Side-chain swaps in an antibody against an exosome protein

The target is an exosome protein from Candidatus Verstraetearchaeota, or possibly one domain of it: MLNMKEYKIYSISLSTIVHATEDKEKVKSAIFNIIPRNLVNLFTINEINVKGHYGNPITLLSLEINNPDITNEIFEFIIKSIPKEELALIKNNPSLYCDDRSIFLRIDKQYAYLGIIKLSFLDDVIKIKINVLNPLALLSKL

The starting binder is an antibody Fv: VH: QVQLQQPGAEVVKPGASVRLSCKASGYDITDGIMNWVKQRPGQGLEWIGNIIFFDGEANHNEKFKSKATLTADTSSSTAYMQLSSLTSDDSAVYYCARQVYGILAADYWGQGTTLTVSS VL: DVQMTQSPASLSVSVGETVTITCRASENIFYDLAWYQQKQGKSPQLLVYATSELAAGVPSRFSGSGSGTQYSLKINSLQSEDFGSYYCQHYLRTPYTFGSGTKLEIK

Structure prediction before any mutation:
Amino acid sequence: MLNMKEYKIYSISLSTIVHATEDKEKVKSAIFNIIPRNLVNLFTINEINVKGHYGNPITLLSLEINNPDITNEIFEFIIKSIPKEELALIKNNPSLYCDDRSIFLRIDKQYAYLGIIKLSFLDDVIKIKINVLNPLALLSKL
Amino acid sequence: QVQLQQPGAEVVKPGASVRLSCKASGYDITDGIMNWVKQRPGQGLEWIGNIIFFDGEANHNEKFKSKATLTADTSSSTAYMQLSSLTSDDSAVYYCARQVYGILAADYWGQGTTLTVSS
Amino acid sequence: DVQMTQSPASLSVSVGETVTITCRASENIFYDLAWYQQKQGKSPQLLVYATSELAAGVPSRFSGSGSGTQYSLKINSLQSEDFGSYYCQHYLRTPYTFGSGTKLEIK
């Protein structure tokens, strides 16, 4: 069991791209499903609308969480929502999911829309970056 | 006008298998999950598992992993649960219940199929 | 796996009374908690999701609350149509287990 006082999560960021063929509100909902239900109303997803070379619309969505009162709760929610089998993949190869300052998770967008946090190695994902002291040690203890 | 249609009753012999159906209408089933729930007479609800329509992947309660096989046919908007090696302990009402965007809990339930395993 | 402990198992009350049903989860479920009502001979129906959000058409005399591992369903001014069984369910991760249920009976 994680001891919340032993780990300091400095920040959590969520980001993804909304492609021209996607429903923006569906993708926003997928991001919010990575947050505990009681906290969703505290956040507004940042949107950056960009035009491609031929004027096609692309939207960058991001959510930055720097409030130390809630970062540990959000981290715990993410970890506890991951299916046991996928959590085992992280535990068996923790260096694949972190550098010296951050944990990196890649989440299937369509599963997230349905309320399931499922790891994905595909290109089109929701990216989660978790800034924490000693990420390798934390992942090894999951 | 979301509806989940299930057959009302099935009577089968011990040792046989049965395939229960849940036909969905009134929403896009490919954006959803179908849950299956068991209720023995006079007892509570047990979550059996679910199936995700867009890729056909299923999740099971470990208790039911060898008993139940979950499948889906998106072209007919139907979820299926096959129960194998039936015993009297499998006599129960079996519900399907949908899970979709926005609510994520089971917001619509079928009327249930009463399965009787009788020699 | 998350286990749900629901209490009481049964409750005998009169119309007009206020009742509270509780569920305890074996670990933090982060507000991913639903309540269902099942009238005798009928399918369950969603009452509350996300701890405190009332499903469509549910009267305001029902309310949900809780956090962490402790959650409650409250029914103010009980009506005759409220008798039946009540179940909590978590949906943090699979398996999405139910509480054992509370049978609400006329006193």

The site is mostly helical. The heavy chain meets target Lys26 and the stretch from Gln110 to Gly115, while the light chain covers Arg37, Asn38 and the helix face from Glu73 to Ser81. Numbering is sequential along each chain, and residues labelled heavy or light are the antibody's. All the complexes are computer models, and every binding outcome is a prediction drawn from them.

The first variant is heavy Asp31→Asn/Asp55→Val. Asp31 forms a salt bridge with target Lys26 and leans on Tyr113, while Asp55 lies against Tyr111 and hydrogen-bonds to it. The pair is predicted to bind far worse, so the starting design remains the baseline. The model cannot place this variant reliably. Asparagine lacks the charge for a salt bridge and valine's side chain cannot hydrogen-bond, so either loss could be responsible.

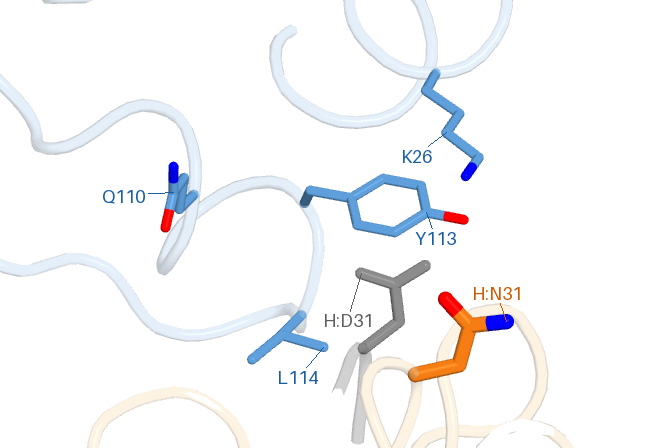
Heavy Asp31→Asn near target Lys26 and Tyr113, with the old side chain gray, the new one orange and target residues blue. In every panel, a dashed line is a polar contact in that particular model; some don't hold up in repeat predictions, and the text doesn't count them.

Next comes heavy Tyr101→Pro/light Thr94→Met. Tyr101, in CDR-H3, rests on target Ser29 and Tyr113, and Thr94, in CDR-L3, has no lasting contact. Predicted binding is improved, and this becomes the baseline. Pro101 keeps Tyr113 and trades Ser29 for Leu114, while Met94 reaches Ile116. Both add nonpolar contact and proline may stiffen the loop, though their shares cannot be separated.

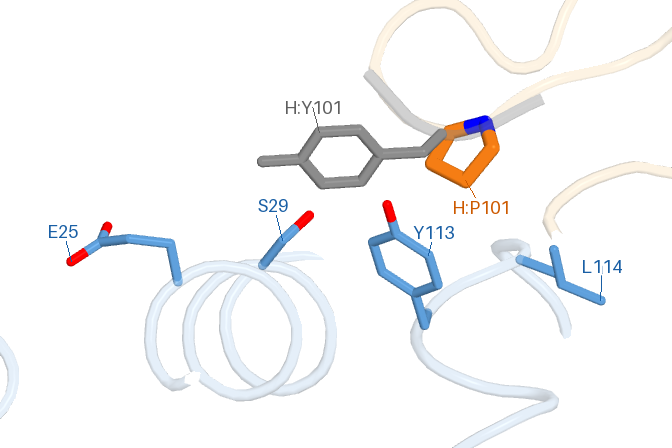
Heavy Tyr101→Pro with target Ser29, Tyr113 and Leu114.

Light Phe30→Val/Arg93→Glu alters two residues facing one target helix. Phe30 spreads across Glu73, Glu76, Phe77 and Lys80, and Arg93 hydrogen-bonds to the Lys80 backbone and touches Ser81. The swaps are expected to reduce affinity sharply, and no trustworthy pose emerges. Valine is probably too small to cover that face, and glutamate cannot donate a hydrogen bond to a backbone carbonyl.

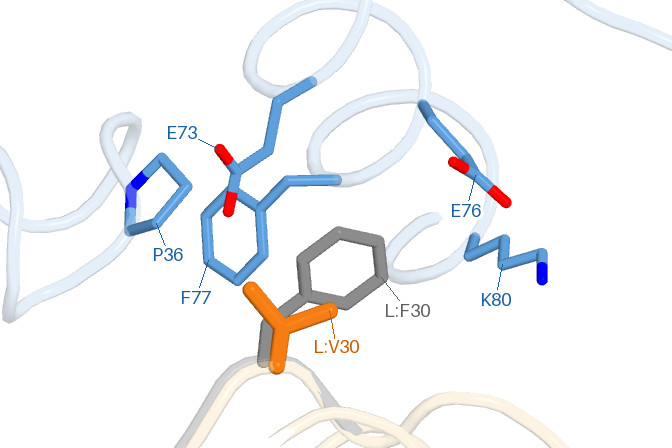
Light Phe30→Val, overlaid on the earlier pose, with target Glu73, Glu76, Phe77 and Lys80.

In heavy Pro101→Arg/light Phe30→Tyr, the outgoing proline sits on target Tyr113 and Leu114, and the phenylalanine on the helix around Phe77. This variant is predicted to bind worse. Tyr30 keeps the same partners, whereas Arg101 holds Tyr113 but loses Leu114. That points toward the arginine, although a cost from the tyrosine hydroxyl is not excluded.

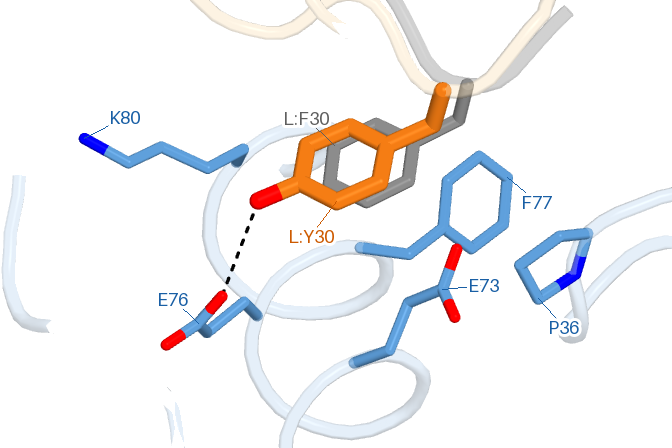
Light Phe30→Tyr with target Glu73, Glu76, Phe77 and Lys80.

Heavy Asp55→Trp/light Asn28→Tyr replaces the aspartate bonded to target Tyr111 and a CDR-L1 asparagine with no regular partner. The combination is predicted to be strongly deleterious. Trp55 lies on Gln110 instead, and neighbouring heavy Phe54 loses Gln110, Tyr111 and Leu114. Tyr28 only grazes Lys80, and light Arg93 ends up near the like-charged target Lys84. The bulky indole plausibly disturbs how CDR-H2 seats.

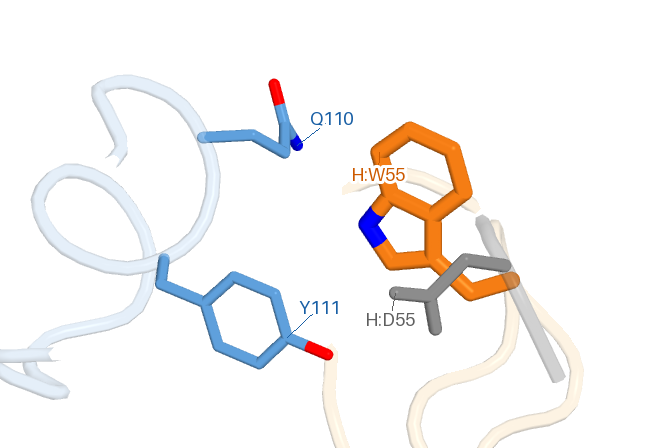
Heavy Asp55→Trp with target Gln110 and Tyr111.

The next variant is heavy Pro101→Thr/light Asp32→Asn. Pro101 contacts target Tyr113 and Leu114. Asp32, paired with Arg37 in the starting model, only brushes Phe77 in the baseline. Predicted binding is greatly reduced, and the docking is too uncertain to read. Losing the proline ring, or the negative charge near Arg37, could account for it.

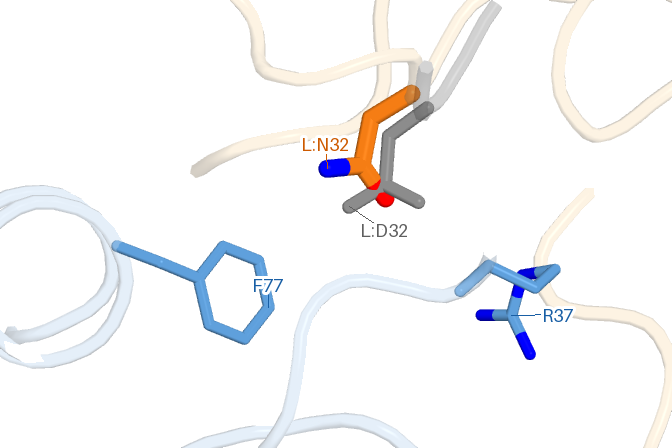
Light Asp32→Asn, overlaid on the earlier pose, with target Arg37 and Phe77.

With heavy Gly32→Ala/Phe54→Pro, the glycine being replaced just reaches target Leu114, while the phenylalanine covers Gln110, Tyr111 and Leu114. The pair is predicted to be neutral, and the baseline stays. Ala32 makes the same faint contact, Pro54 retains only Gln110, and light Met94 slips off Ile116. The contacts do not explain why these losses cost so little.

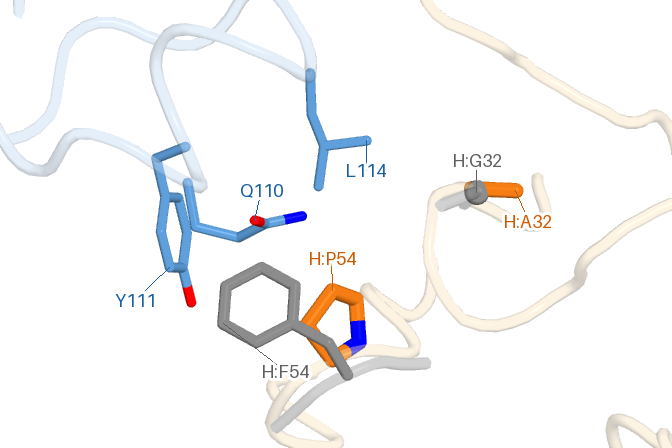
Heavy Gly32→Ala/Phe54→Pro with target Gln110, Tyr111 and Leu114.

Heavy Asp55→Met/light Phe30→Gln exchanges the hydrogen-bond partner of target Tyr111 and the ring lying across Phe77 and its neighbours. The variant is predicted to bind much worse and has no dependable pose. Methionine is a poor hydrogen-bond acceptor and glutamine offers no broad nonpolar face, so both sides of the interface may suffer.

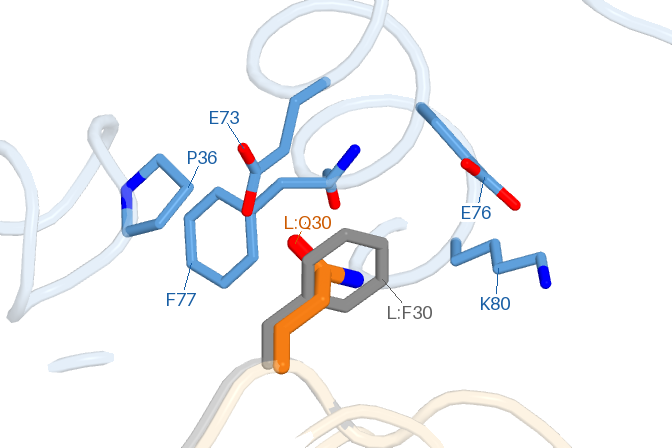
Light Phe30→Gln, overlaid on the earlier pose, with target Glu73, Glu76, Phe77 and Lys80.

Then comes light Glu27→Arg/Leu92→Met. Glu27 lightly touches target Met1 and Lys80, and Leu92 nestles against Phe77 and Lys80. These swaps are expected to reduce affinity. Arg27 finds no stable partner, and Met92 keeps Lys80 but loses Phe77. A positive charge probably sits poorly near the lysine, and branched leucine may fit the aromatic ring better.

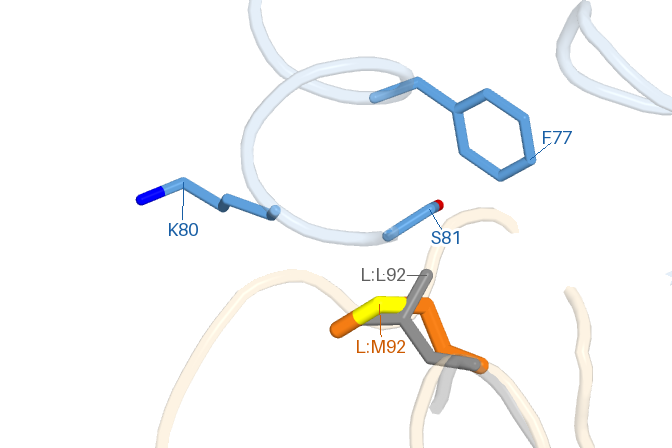
Light Leu92→Met with target Phe77, Lys80 and Ser81.

In light Asp32→Glu/Ala55→Leu, the aspartate has only its marginal contact with target Phe77, and the CDR-L2 alanine has no steady contact. Predicted binding is essentially unchanged, so neither swap is kept. The longer Glu32 forms a salt bridge with Arg37, while Leu55 stays out of the interface. The bridge brings no evident gain, perhaps because water competes for both charges.

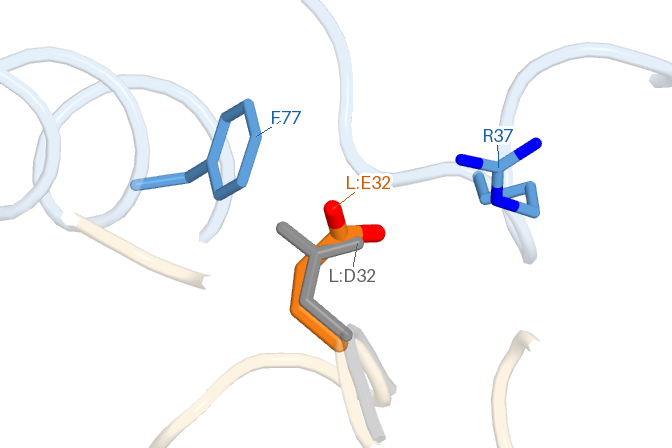
Light Asp32→Glu with target Arg37 and Phe77.

Heavy Asp55→His/light Ala50→Leu changes the residue bonded to target Tyr111 and a small CDR-L2 side chain against Arg37. The pair is predicted to be deleterious. His55 still lies on Tyr111 but makes no hydrogen bond, and Leu50 still meets Arg37. The missing bond is a likely cause, though leucine might also crowd the arginine.

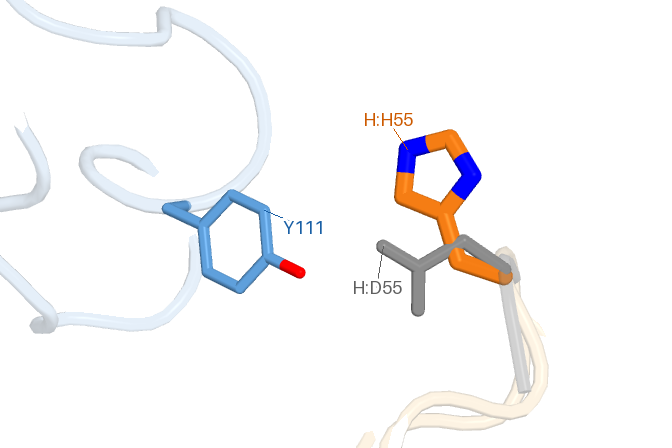
Heavy Asp55→His with target Tyr111.

Heavy Pro101→Tyr/light Arg93→Lys restores the original residue where proline meets target Tyr113 and Leu114, and replaces the arginine bonded to the Lys80 backbone. Predicted binding falls steeply, and the model settles on no convincing arrangement. Reverting may surrender some of the earlier gain, but the starting design docks with Tyr101, so suspicion also falls on Lys93. Lysine keeps the charge without arginine's reach or multiple hydrogen-bonding nitrogens.

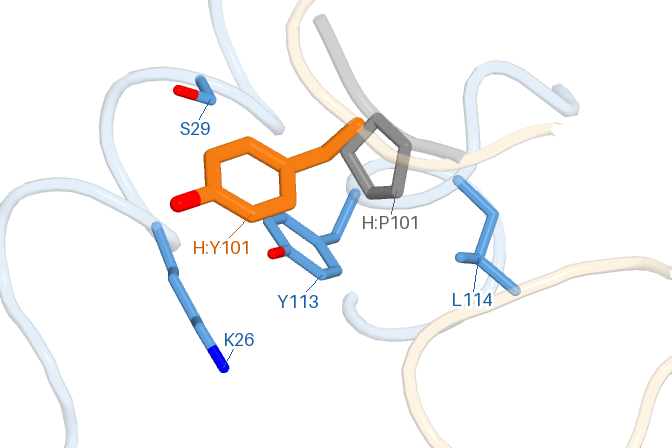
Heavy Pro101→Tyr with target Lys26, Ser29, Tyr113 and Leu114.

Heavy Phe53→Pro/Gly102→Pro involves residues in CDR-H2 and CDR-H3, neither in steady contact with the target. The variant is predicted to bind better and becomes the baseline. The prolines make no lasting contacts either, but heavy Ile33 gains target Ile116 while heavy Asp31 leaves Tyr113. The effect looks indirect, with one or both prolines perhaps holding a loop in a suitable shape.

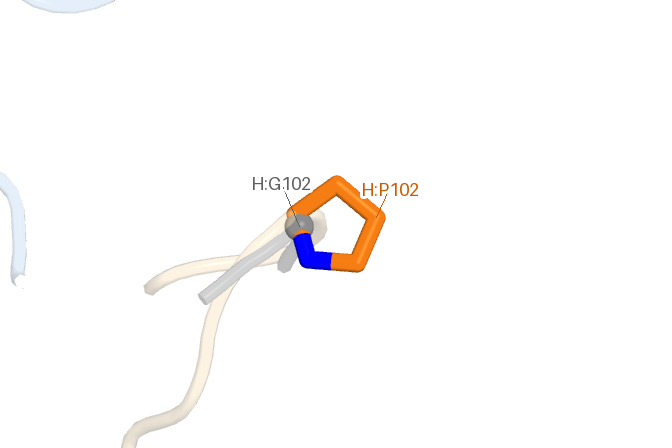
Heavy Gly102→Pro, with no target residue near enough to be drawn.

In heavy Asp55→Glu/Leu104→Met, the outgoing aspartate bonds to target Tyr111 and the CDR-H3 leucine lies over Gly115. Predicted binding is reduced. Glu55 scarcely reaches Tyr111, which heavy Glu57 now rests against. Met104 shifts to Arg37 and Leu114, and light Leu92 loses Lys80. The acid's length may matter as well as its charge, but the methionine could also be responsible.

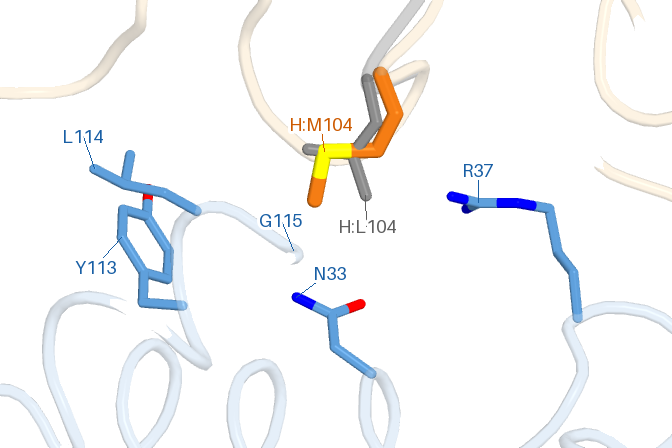
Heavy Leu104→Met with target Asn33, Arg37, Leu114 and Gly115.

The best design carries heavy Phe53→Pro/Tyr101→Pro/Gly102→Pro and light Thr94→Met. It has a confidently modelled interface and is predicted to bind far better than the start: VH: QVQLQQPGAEVVKPGASVRLSCKASGYDITDGIMNWVKQRPGQGLEWIGNIIPFDGEANHNEKFKSKATLTADTSSSTAYMQLSSLTSDDSAVYYCARQVPPILAADYWGQGTTLTVSS VL: DVQMTQSPASLSVSVGETVTITCRASENIFYDLAWYQQKQGKSPQLLVYATSELAAGVPSRFSGSGSGTQYSLKINSLQSEDFGSYYCQHYLRMPYTFGSGTKLEIK

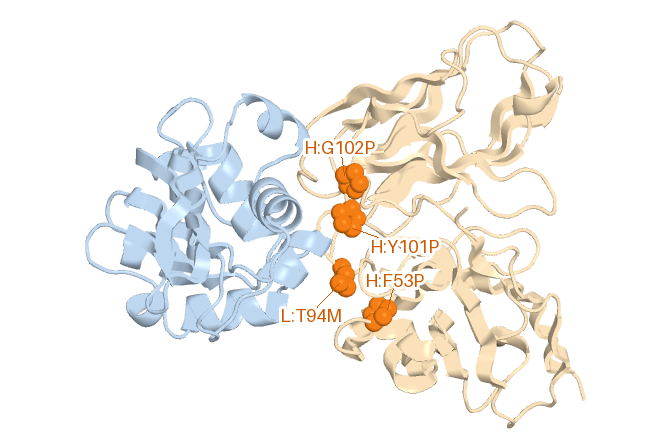
The final complex, target pale blue and antibody pale orange, with side chains that differ from the start as orange spheres.

For this target, the predictions favor nonpolar contact along Tyr113 to Ile116, supplied by heavy Ile33, Pro101 and Leu104 and light Met94, with prolines just outside the interface at heavy 53 and 102. At target Tyr111 they favor a short hydrogen-bonding acid: every variant replacing heavy Asp55 is predicted to bind worse, though each carries a second swap. Heavy Ile52 and Phe54 also cover that tyrosine, but the Phe54 ring appears dispensable in the one pairing tried.

On the helix around target Phe77 and Lys80, the models prefer light Phe30 for its flat nonpolar face, Leu92 for its branched shape and Arg93 for its backbone hydrogen bond. Acids meet the target's positive charges in the final model: heavy Asp31 at Lys26, heavy Glu57 at Lys118, light Glu27 at Lys80, and light Asp32 at Arg37, where glutamate also seems tolerated. With the caution that all swaps come in pairs, the predictions argue against neutralizing or reversing the acids tested, enlarging heavy 55, putting small or polar side chains at light 30, and assuming that a chemically similar residue will keep a precise hydrogen bond.